# Reading an Antibody Interface: What a Small Mycobacterial Helical Protein Asks of Its Binder

## The two sequences and the site

The target is a DUF732 domain-containing protein from Mycobacterium, and the sequence may be one domain of it.

Target: MSTAGVLSAPLAEADQADDAFIATLEQHGLIVTDTSAFIAMGRAACGRLDKGQTPVAAALSVARDSDLSPHEAGYFIASSINSYCPQHKNLLPRH

The binder is an antibody Fv, a heavy variable domain (VH) paired with a light one (VL).

Starting binder: VH: QVQLQQWGAGLLKPSETLSLTCGVYGESVSGNFWSWVRQPPGKRLEWIGEIHPIVGTAYHPSLKSRVTISLDMSKNQFSLNLTSVTAADTAVYFCARIDIRLRDALDPWGQGTLVTVSS VL: DIQMTQSPSFVSASVGDRVTITCRASQGVRSFLAWYQQKPGKAPKLVIYAASNLQSGVPSRFSGSGSGTEFTLTISSLQPEDFATYYCQHSYDGYSFGQGTKLEIK

Residues are numbered sequentially along each chain shown, not by an antibody scheme. Structures and binding effects here are all computed estimates, and no experiment has tested them.

The site is a patch of helices and loops centered on the target's His71. In the starting model, VH Phe33, Glu50, Ile98 and Asp104 all meet that histidine, as does VL Tyr95. To one side, VH His52 and Ile100 reach the target's His28. To the other, VH Arg103 pairs with the target's acidic Asp67 and Glu72, while VL Arg30 hydrogen-bonds to the target's backbone at Ala63 and Ser66. The starting binder is the first baseline. A variant that improves on it becomes the next one.

## Around His71: CDR-H3 and its neighbors

What happens when three contact residues shrink together: valine in place of VH Ile100, serine in place of VH Arg101, and leucine in place of VL Phe32?

Result: this variant is expected to be a weaker binder, so the baseline stays. Ile100 touches the target's His28, Gly29 and Glu72, but Val100 keeps only Glu72. Leu32 holds Ser69 and loses Pro70, and Ser101 still meets Gly29. VH His52 also lets go of His28. Smaller side chains probably cover less of the surface, though the three changes cannot be separated.

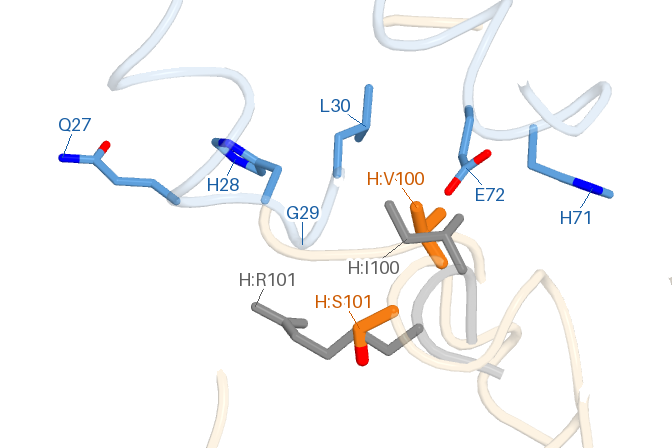
Valine in place of VH Ile100 and serine in place of VH Arg101, near target residues His28, Gly29 and Glu72, with the old side chains gray, the new ones orange and the target blue. Dashes in these pictures mark polar contacts in a single prediction; only those that persist from model to model count as bonds in the text.

Can the same region take aspartate in place of VH Ser30, glutamate in place of VH Arg101 and tryptophan in place of VL Tyr95?

Result: computed binding goes down, and the baseline is unchanged. The contacts do not say why. Asp30 sits at the edge of the target's His28 much as Ser30 does, Glu101 still touches Gly29, and Trp95 still lies against His71. VL Tyr92 even gains contact with Pro70. Any of the three changes could be responsible.

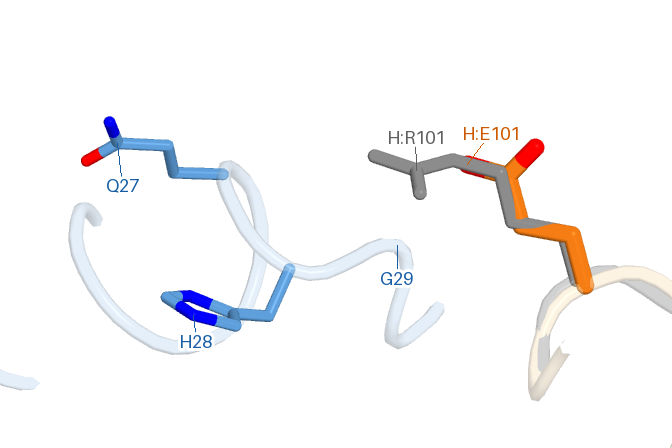
Glutamate in place of VH Arg101, beside target residues Gln27, His28 and Gly29.

What if charge and shape change at three anchors: histidine in place of VH Phe33, asparagine in place of VH Arg103 and glutamate in place of VL Arg30?

Result: this is a far poorer predicted binder, and none of it is carried forward. The model does not place the new side chains reliably, so their contacts cannot be read. What is at stake is clear from the baseline: Phe33 against His71, Arg103 with Asp67 and Glu72, and Arg30 on the backbone of Ala63 and Ser66. Removing two positive charges near acidic target residues is a likely part of the cost, but the changes were made together.

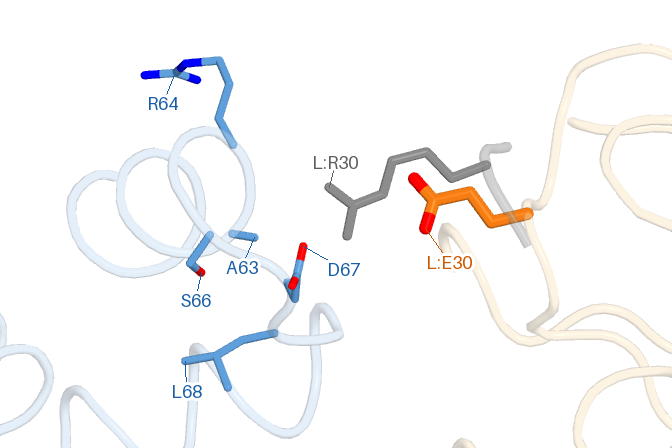
Glutamate in place of VL Arg30, near target residues Ala63, Arg64 and Ser66.

How does a more polar trio fare: threonine in place of VH Ile100, tyrosine in place of VL Phe32 and lysine in place of VL Tyr95?

Result: the variant ranks much lower in the predictions, and the baseline holds. Here too the new side chains have no dependable position. The residues they replace supply greasy or aromatic contact with His28, Gly29 and Glu72, with Ser69 and Pro70, and with His71. Losing some of that character plausibly hurts, but no single change can be blamed.

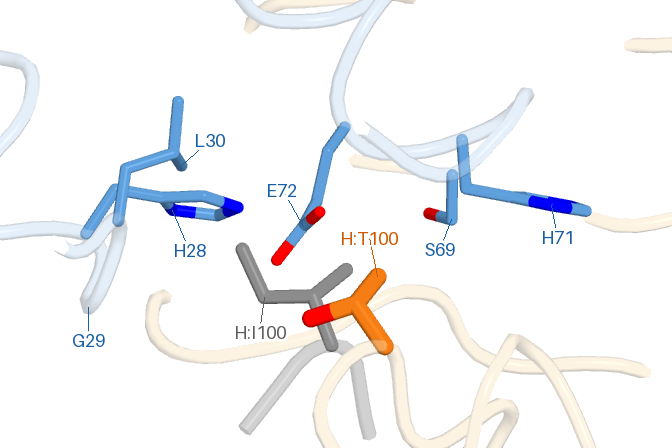
Threonine in place of VH Ile100, near target residues His28, Gly29 and Glu72.

## From the CDR-H2 tip to the core of CDR-H3

VH Ile54 sits at the tip of CDR-H2, only grazing the target's Tyr75, Ala78, Asn82, Leu92 and Pro93. What does glutamate in place of Ile54 do?

Result: it is expected to be a stronger binder, and Glu54 joins the baseline. The modeled contacts are as slight as before and do not explain the gain. One inference is that a charged side chain suits this exposed edge better than a greasy one.

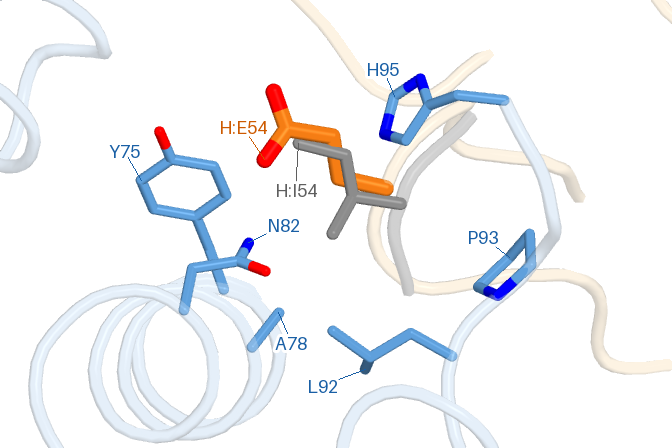
Glutamate in place of VH Ile54, near target residues Tyr75, Leu92 and Pro93.

With Glu54 in place, can the CDR-H3 loop accept proline in place of VH Ile98?

Result: the change is expected to hurt, and Ile98 stays. Pro98 still rests against His71, so the direct contact survives. The differences lie nearby: His52 loses its hydrogen bond to the target's His28, and Ile100 moves off that residue, while VL Arg30 gains a hydrogen bond to the backbone of Leu68. Proline's rigidity may disturb the loop.

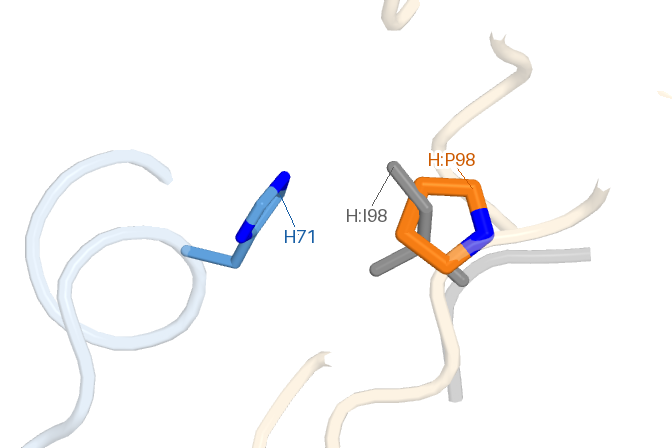
Proline in place of VH Ile98, beside the target's His71.

Would a long, positive side chain do better at the next contact along, with lysine in place of VH Ile100?

Result: computed binding falls, and Ile100 remains. Lys100 is not short of contacts. It hydrogen-bonds to the backbone of the target's His28 and touches Leu30, His71 and Glu72. But it gives up Ile100's contact with Gly29, and His52 loses its hydrogen bond to His28. A greasy side chain seems to suit this spot better than a charged one.

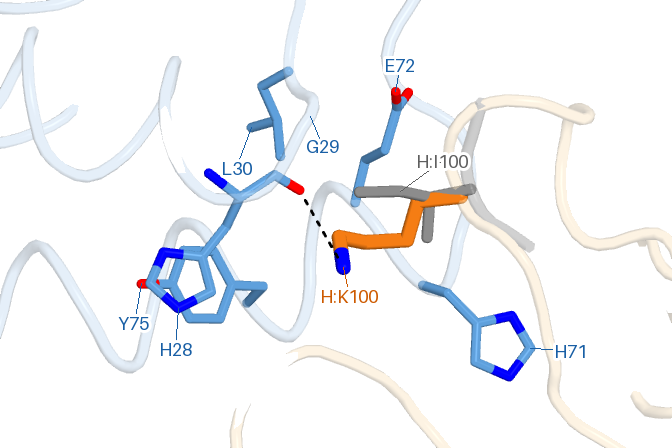
Lysine in place of VH Ile100, near target residues His28, Leu30, His71 and Glu72.

Back at the CDR-H2 tip, does any charge serve? Try lysine in place of VH Glu54.

Result: this is a poorer predicted binder, and Glu54 stays. Lys54 skims almost the same residues, losing only its slight approach to Asn82. Since the contacts hardly differ, the sign of the charge is the likeliest reason, with negative favored over positive.

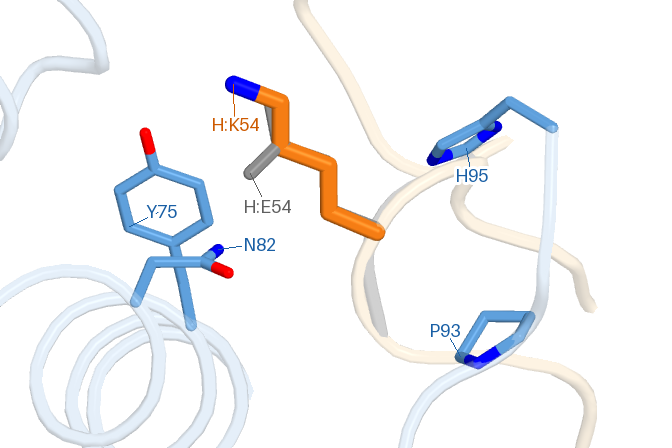
Lysine in place of VH Glu54, near target residues Tyr75, Asn82 and Pro93.

Deep in CDR-H3, does one extra carbon matter? The variant has glutamate in place of VH Asp104.

Result: it is expected to be a much weaker binder, and Asp104 is kept. Asp104 hydrogen-bonds to the target's Ser69 and His71. Glu104 keeps Ser69 but loses the hydrogen bonds to His71, reaching the backbone of Glu72 instead and bringing two negative charges close together. Around it, Ile98 leaves His71 and Arg103 loses its salt bridge with Asp67. The longer acid probably overreaches.

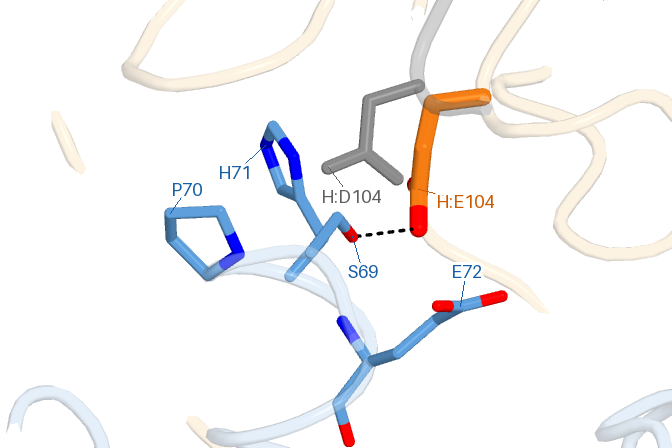
Glutamate in place of VH Asp104, near target residues Ser69, His71 and Glu72.

## CDR-H2 between two histidines

VH Pro53, beside Glu54, only brushes the target's Pro93. What does phenylalanine in place of Pro53 bring?

Result: the variant ranks higher in predicted binding, and Phe53 joins Glu54 in the baseline. Phe53 now lies against the target's His95, and its backbone hydrogen-bonds to the same residue. An aromatic ring is a natural partner for histidine, which may account for the gain.

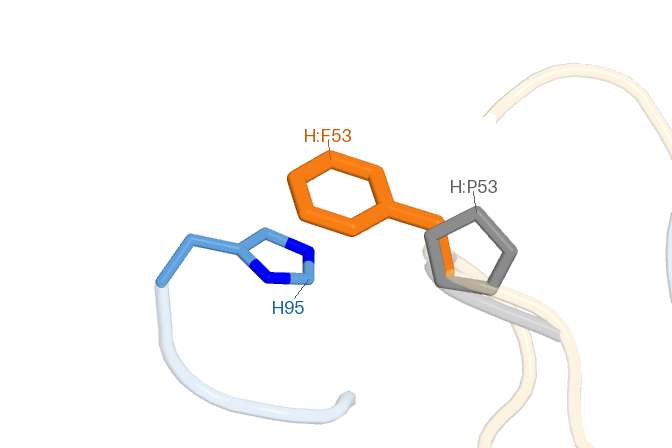
Phenylalanine in place of VH Pro53, beside the target's His95.

At the other histidine, can glutamine in place of VH His52 do the same job?

Result: binding is predicted to weaken, and His52 stays. Gln52 keeps its contact with the target's Tyr75 but loses both the hydrogen bond and the packing at His28. Glu54 picks up a hydrogen bond to His28, yet this does not make up the difference. The loss of an aromatic ring is a reasonable explanation.

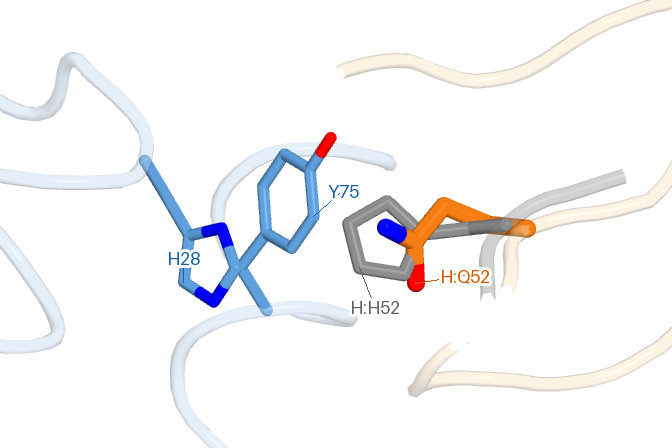
Glutamine in place of VH His52, near target residues His28 and Tyr75.

Now that Glu54 and Phe53 are both present, how does proline in place of VH Ile98 fare?

Result: it is expected to hurt badly, and Ile98 stays again. Pro98 still meets His71, but His52 and Ile100 both swing from the target's His28 to its Tyr75. The direct contact cannot explain so large a drop; strain in the loop is one possibility.

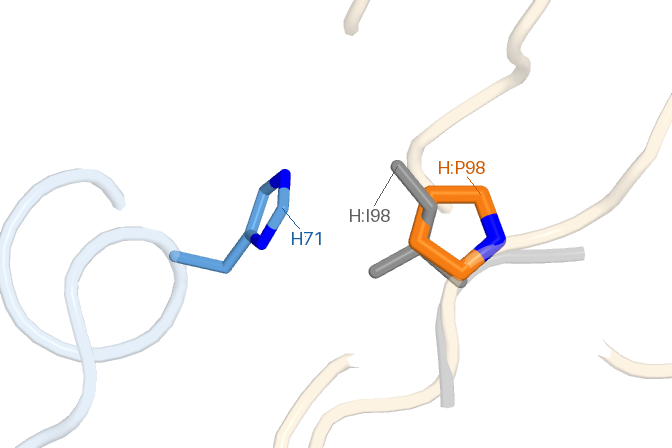
Proline in place of VH Ile98, beside the target's His71, with Glu54 and Phe53 present.

## The flanks: CDR-L1 and the far end of CDR-H2

In CDR-L1, is arginine itself needed, or just a long positive side chain? The test is lysine in place of VL Arg30.

Result: predicted binding is essentially level, so the baseline keeps Arg30. Lys30 makes the same hydrogen bonds to the backbone of the target's Ala63 and Ser66. Similar length and the same charge fit that outcome.

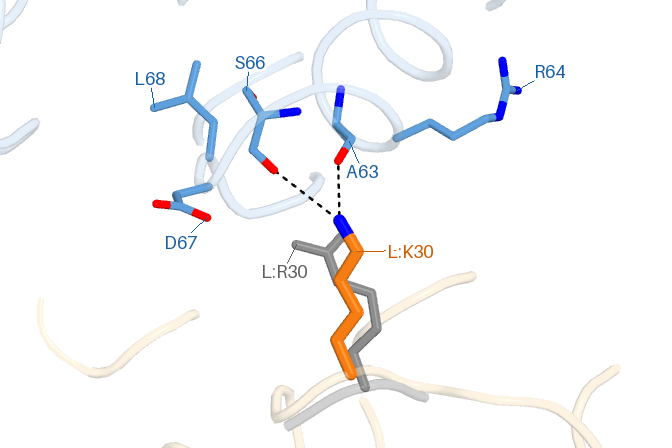
Lysine in place of VL Arg30, near target residues Ala63, Arg64 and Ser66.

What if that lysine in place of VL Arg30 comes with proline in place of VH Ile98 and leucine in place of VH Ala58, a residue that makes no steady contact?

Result: together they make a better predicted binder, and Leu58, Pro98 and Lys30 all enter the baseline. Leu58 reaches the target's Val56, one greasy side chain against another. Lys30 adds contact with Arg64, including its backbone, and Glu54 now hydrogen-bonds to His28. His52 and Ile100 shift toward Tyr75, as they do when proline is added alone. Proline alone scores lower and lysine alone is neutral, which points to leucine or to a joint effect. Leucine is not tested alone, so the credit stays open.

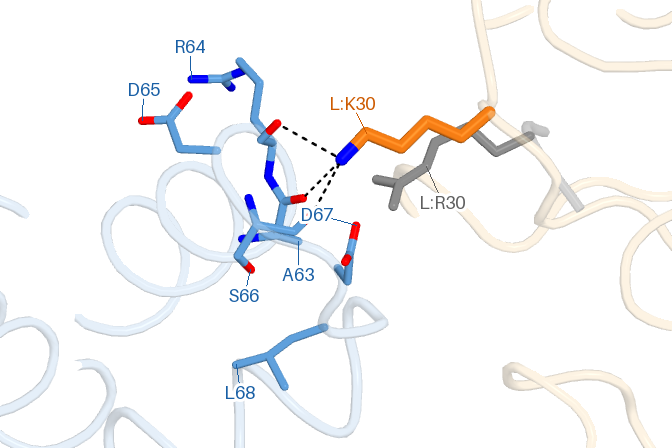
Lysine in place of VL Arg30, near target residues Ala63, Arg64 and Ser66, in the variant that also carries Leu58 and Pro98.

Would a larger, aromatic side chain suit the same spot, with phenylalanine in place of VH Leu58?

Result: computed binding goes down, and Leu58 stays. Phe58 still touches the target's Val56, so the contacts give no clear reason. The bulkier ring may simply fit less well.

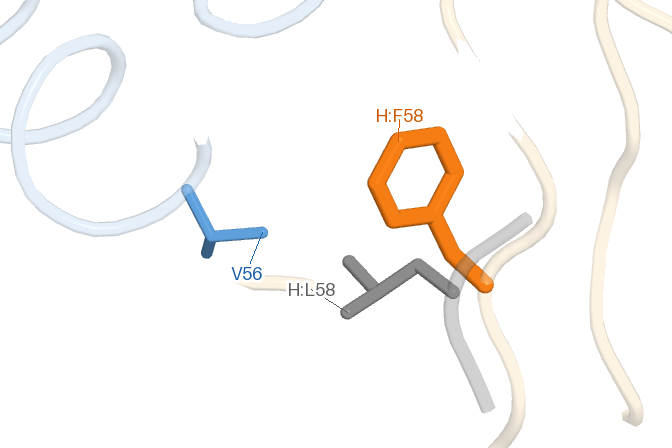
Phenylalanine in place of VH Leu58, beside the target's Val56.

## CDR-L3 at Pro70

VL Ser91 lies at the margin of the target's Pro70. What does proline in place of Ser91 change?

Result: it is expected to help, and Pro91 joins the baseline. Pro91 now sits firmly against Pro70, and VL Tyr92 joins it there, while VL Phe32 gives up that residue. Swapping a small polar side chain for a greasy one probably suits this nonpolar surface.

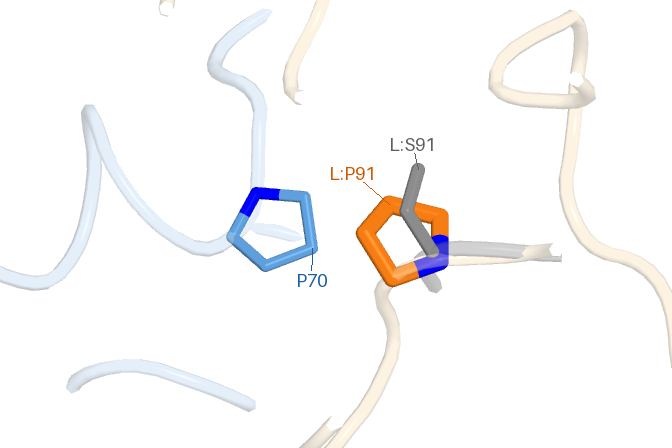
Proline in place of VL Ser91, beside the target's Pro70.

## The complete binder

The last baseline is the overall best, predicted to bind far better than the starting binder. It carries Phe53, Glu54, Leu58 and Pro98 in VH, and Lys30 and Pro91 in VL.

Final binder: VH: QVQLQQWGAGLLKPSETLSLTCGVYGESVSGNFWSWVRQPPGKRLEWIGEIHFEVGTLYHPSLKSRVTISLDMSKNQFSLNLTSVTAADTAVYFCARPDIRLRDALDPWGQGTLVTVSS VL: DIQMTQSPSFVSASVGDRVTITCRASQGVKSFLAWYQQKPGKAPKLVIYAASNLQSGVPSRFSGSGSGTEFTLTISSLQPEDFATYYCQHPYDGYSFGQGTKLEIK

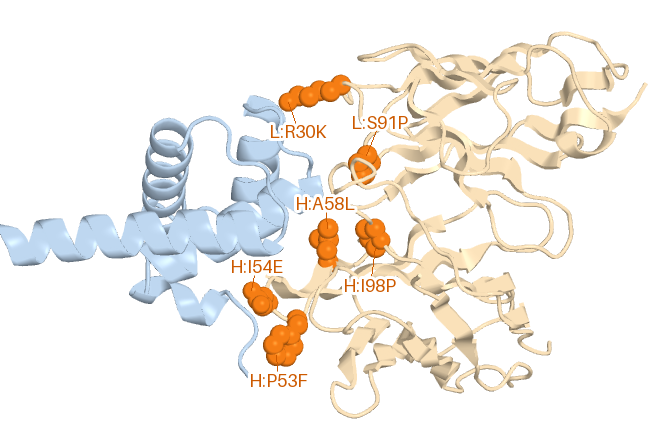
The whole final complex, with the target pale blue, the binder pale orange and the side chains that differ from the start shown as orange spheres.

## What this target wants from a binder

The predictions favor a ring of contacts around the target's His71: VH Phe33, Glu50, Pro98, Ile100 and Asp104, with VL Tyr95. At 104 they favor the short acid, since glutamate costs a great deal. At 100 they favor isoleucine. Lysine alone ranks lower there, as do valine and threonine within combinations.

In CDR-H2, the predictions favor histidine over glutamine at 52, an aromatic ring at 53 to meet the target's His95, and a negative charge at 54 rather than a greasy or positive side chain. At 58, leucine is preferred to phenylalanine, though its advantage over alanine is not isolated.

In VL, position 30 seems to want a long positive side chain, lysine or arginine, to reach the target's backbone. Glutamate there appears only in a poor combination. Proline at 91 suits the target's Pro70.

Treat proline at VH 98 with caution: it is predicted to hurt twice alone and is accepted only alongside Leu58 and Lys30. Keeping VH Phe33 and Arg103 is sensible but less certain, because they change only together. The broader caution is that a preserved contact, or even a new one, does not guarantee better predicted binding.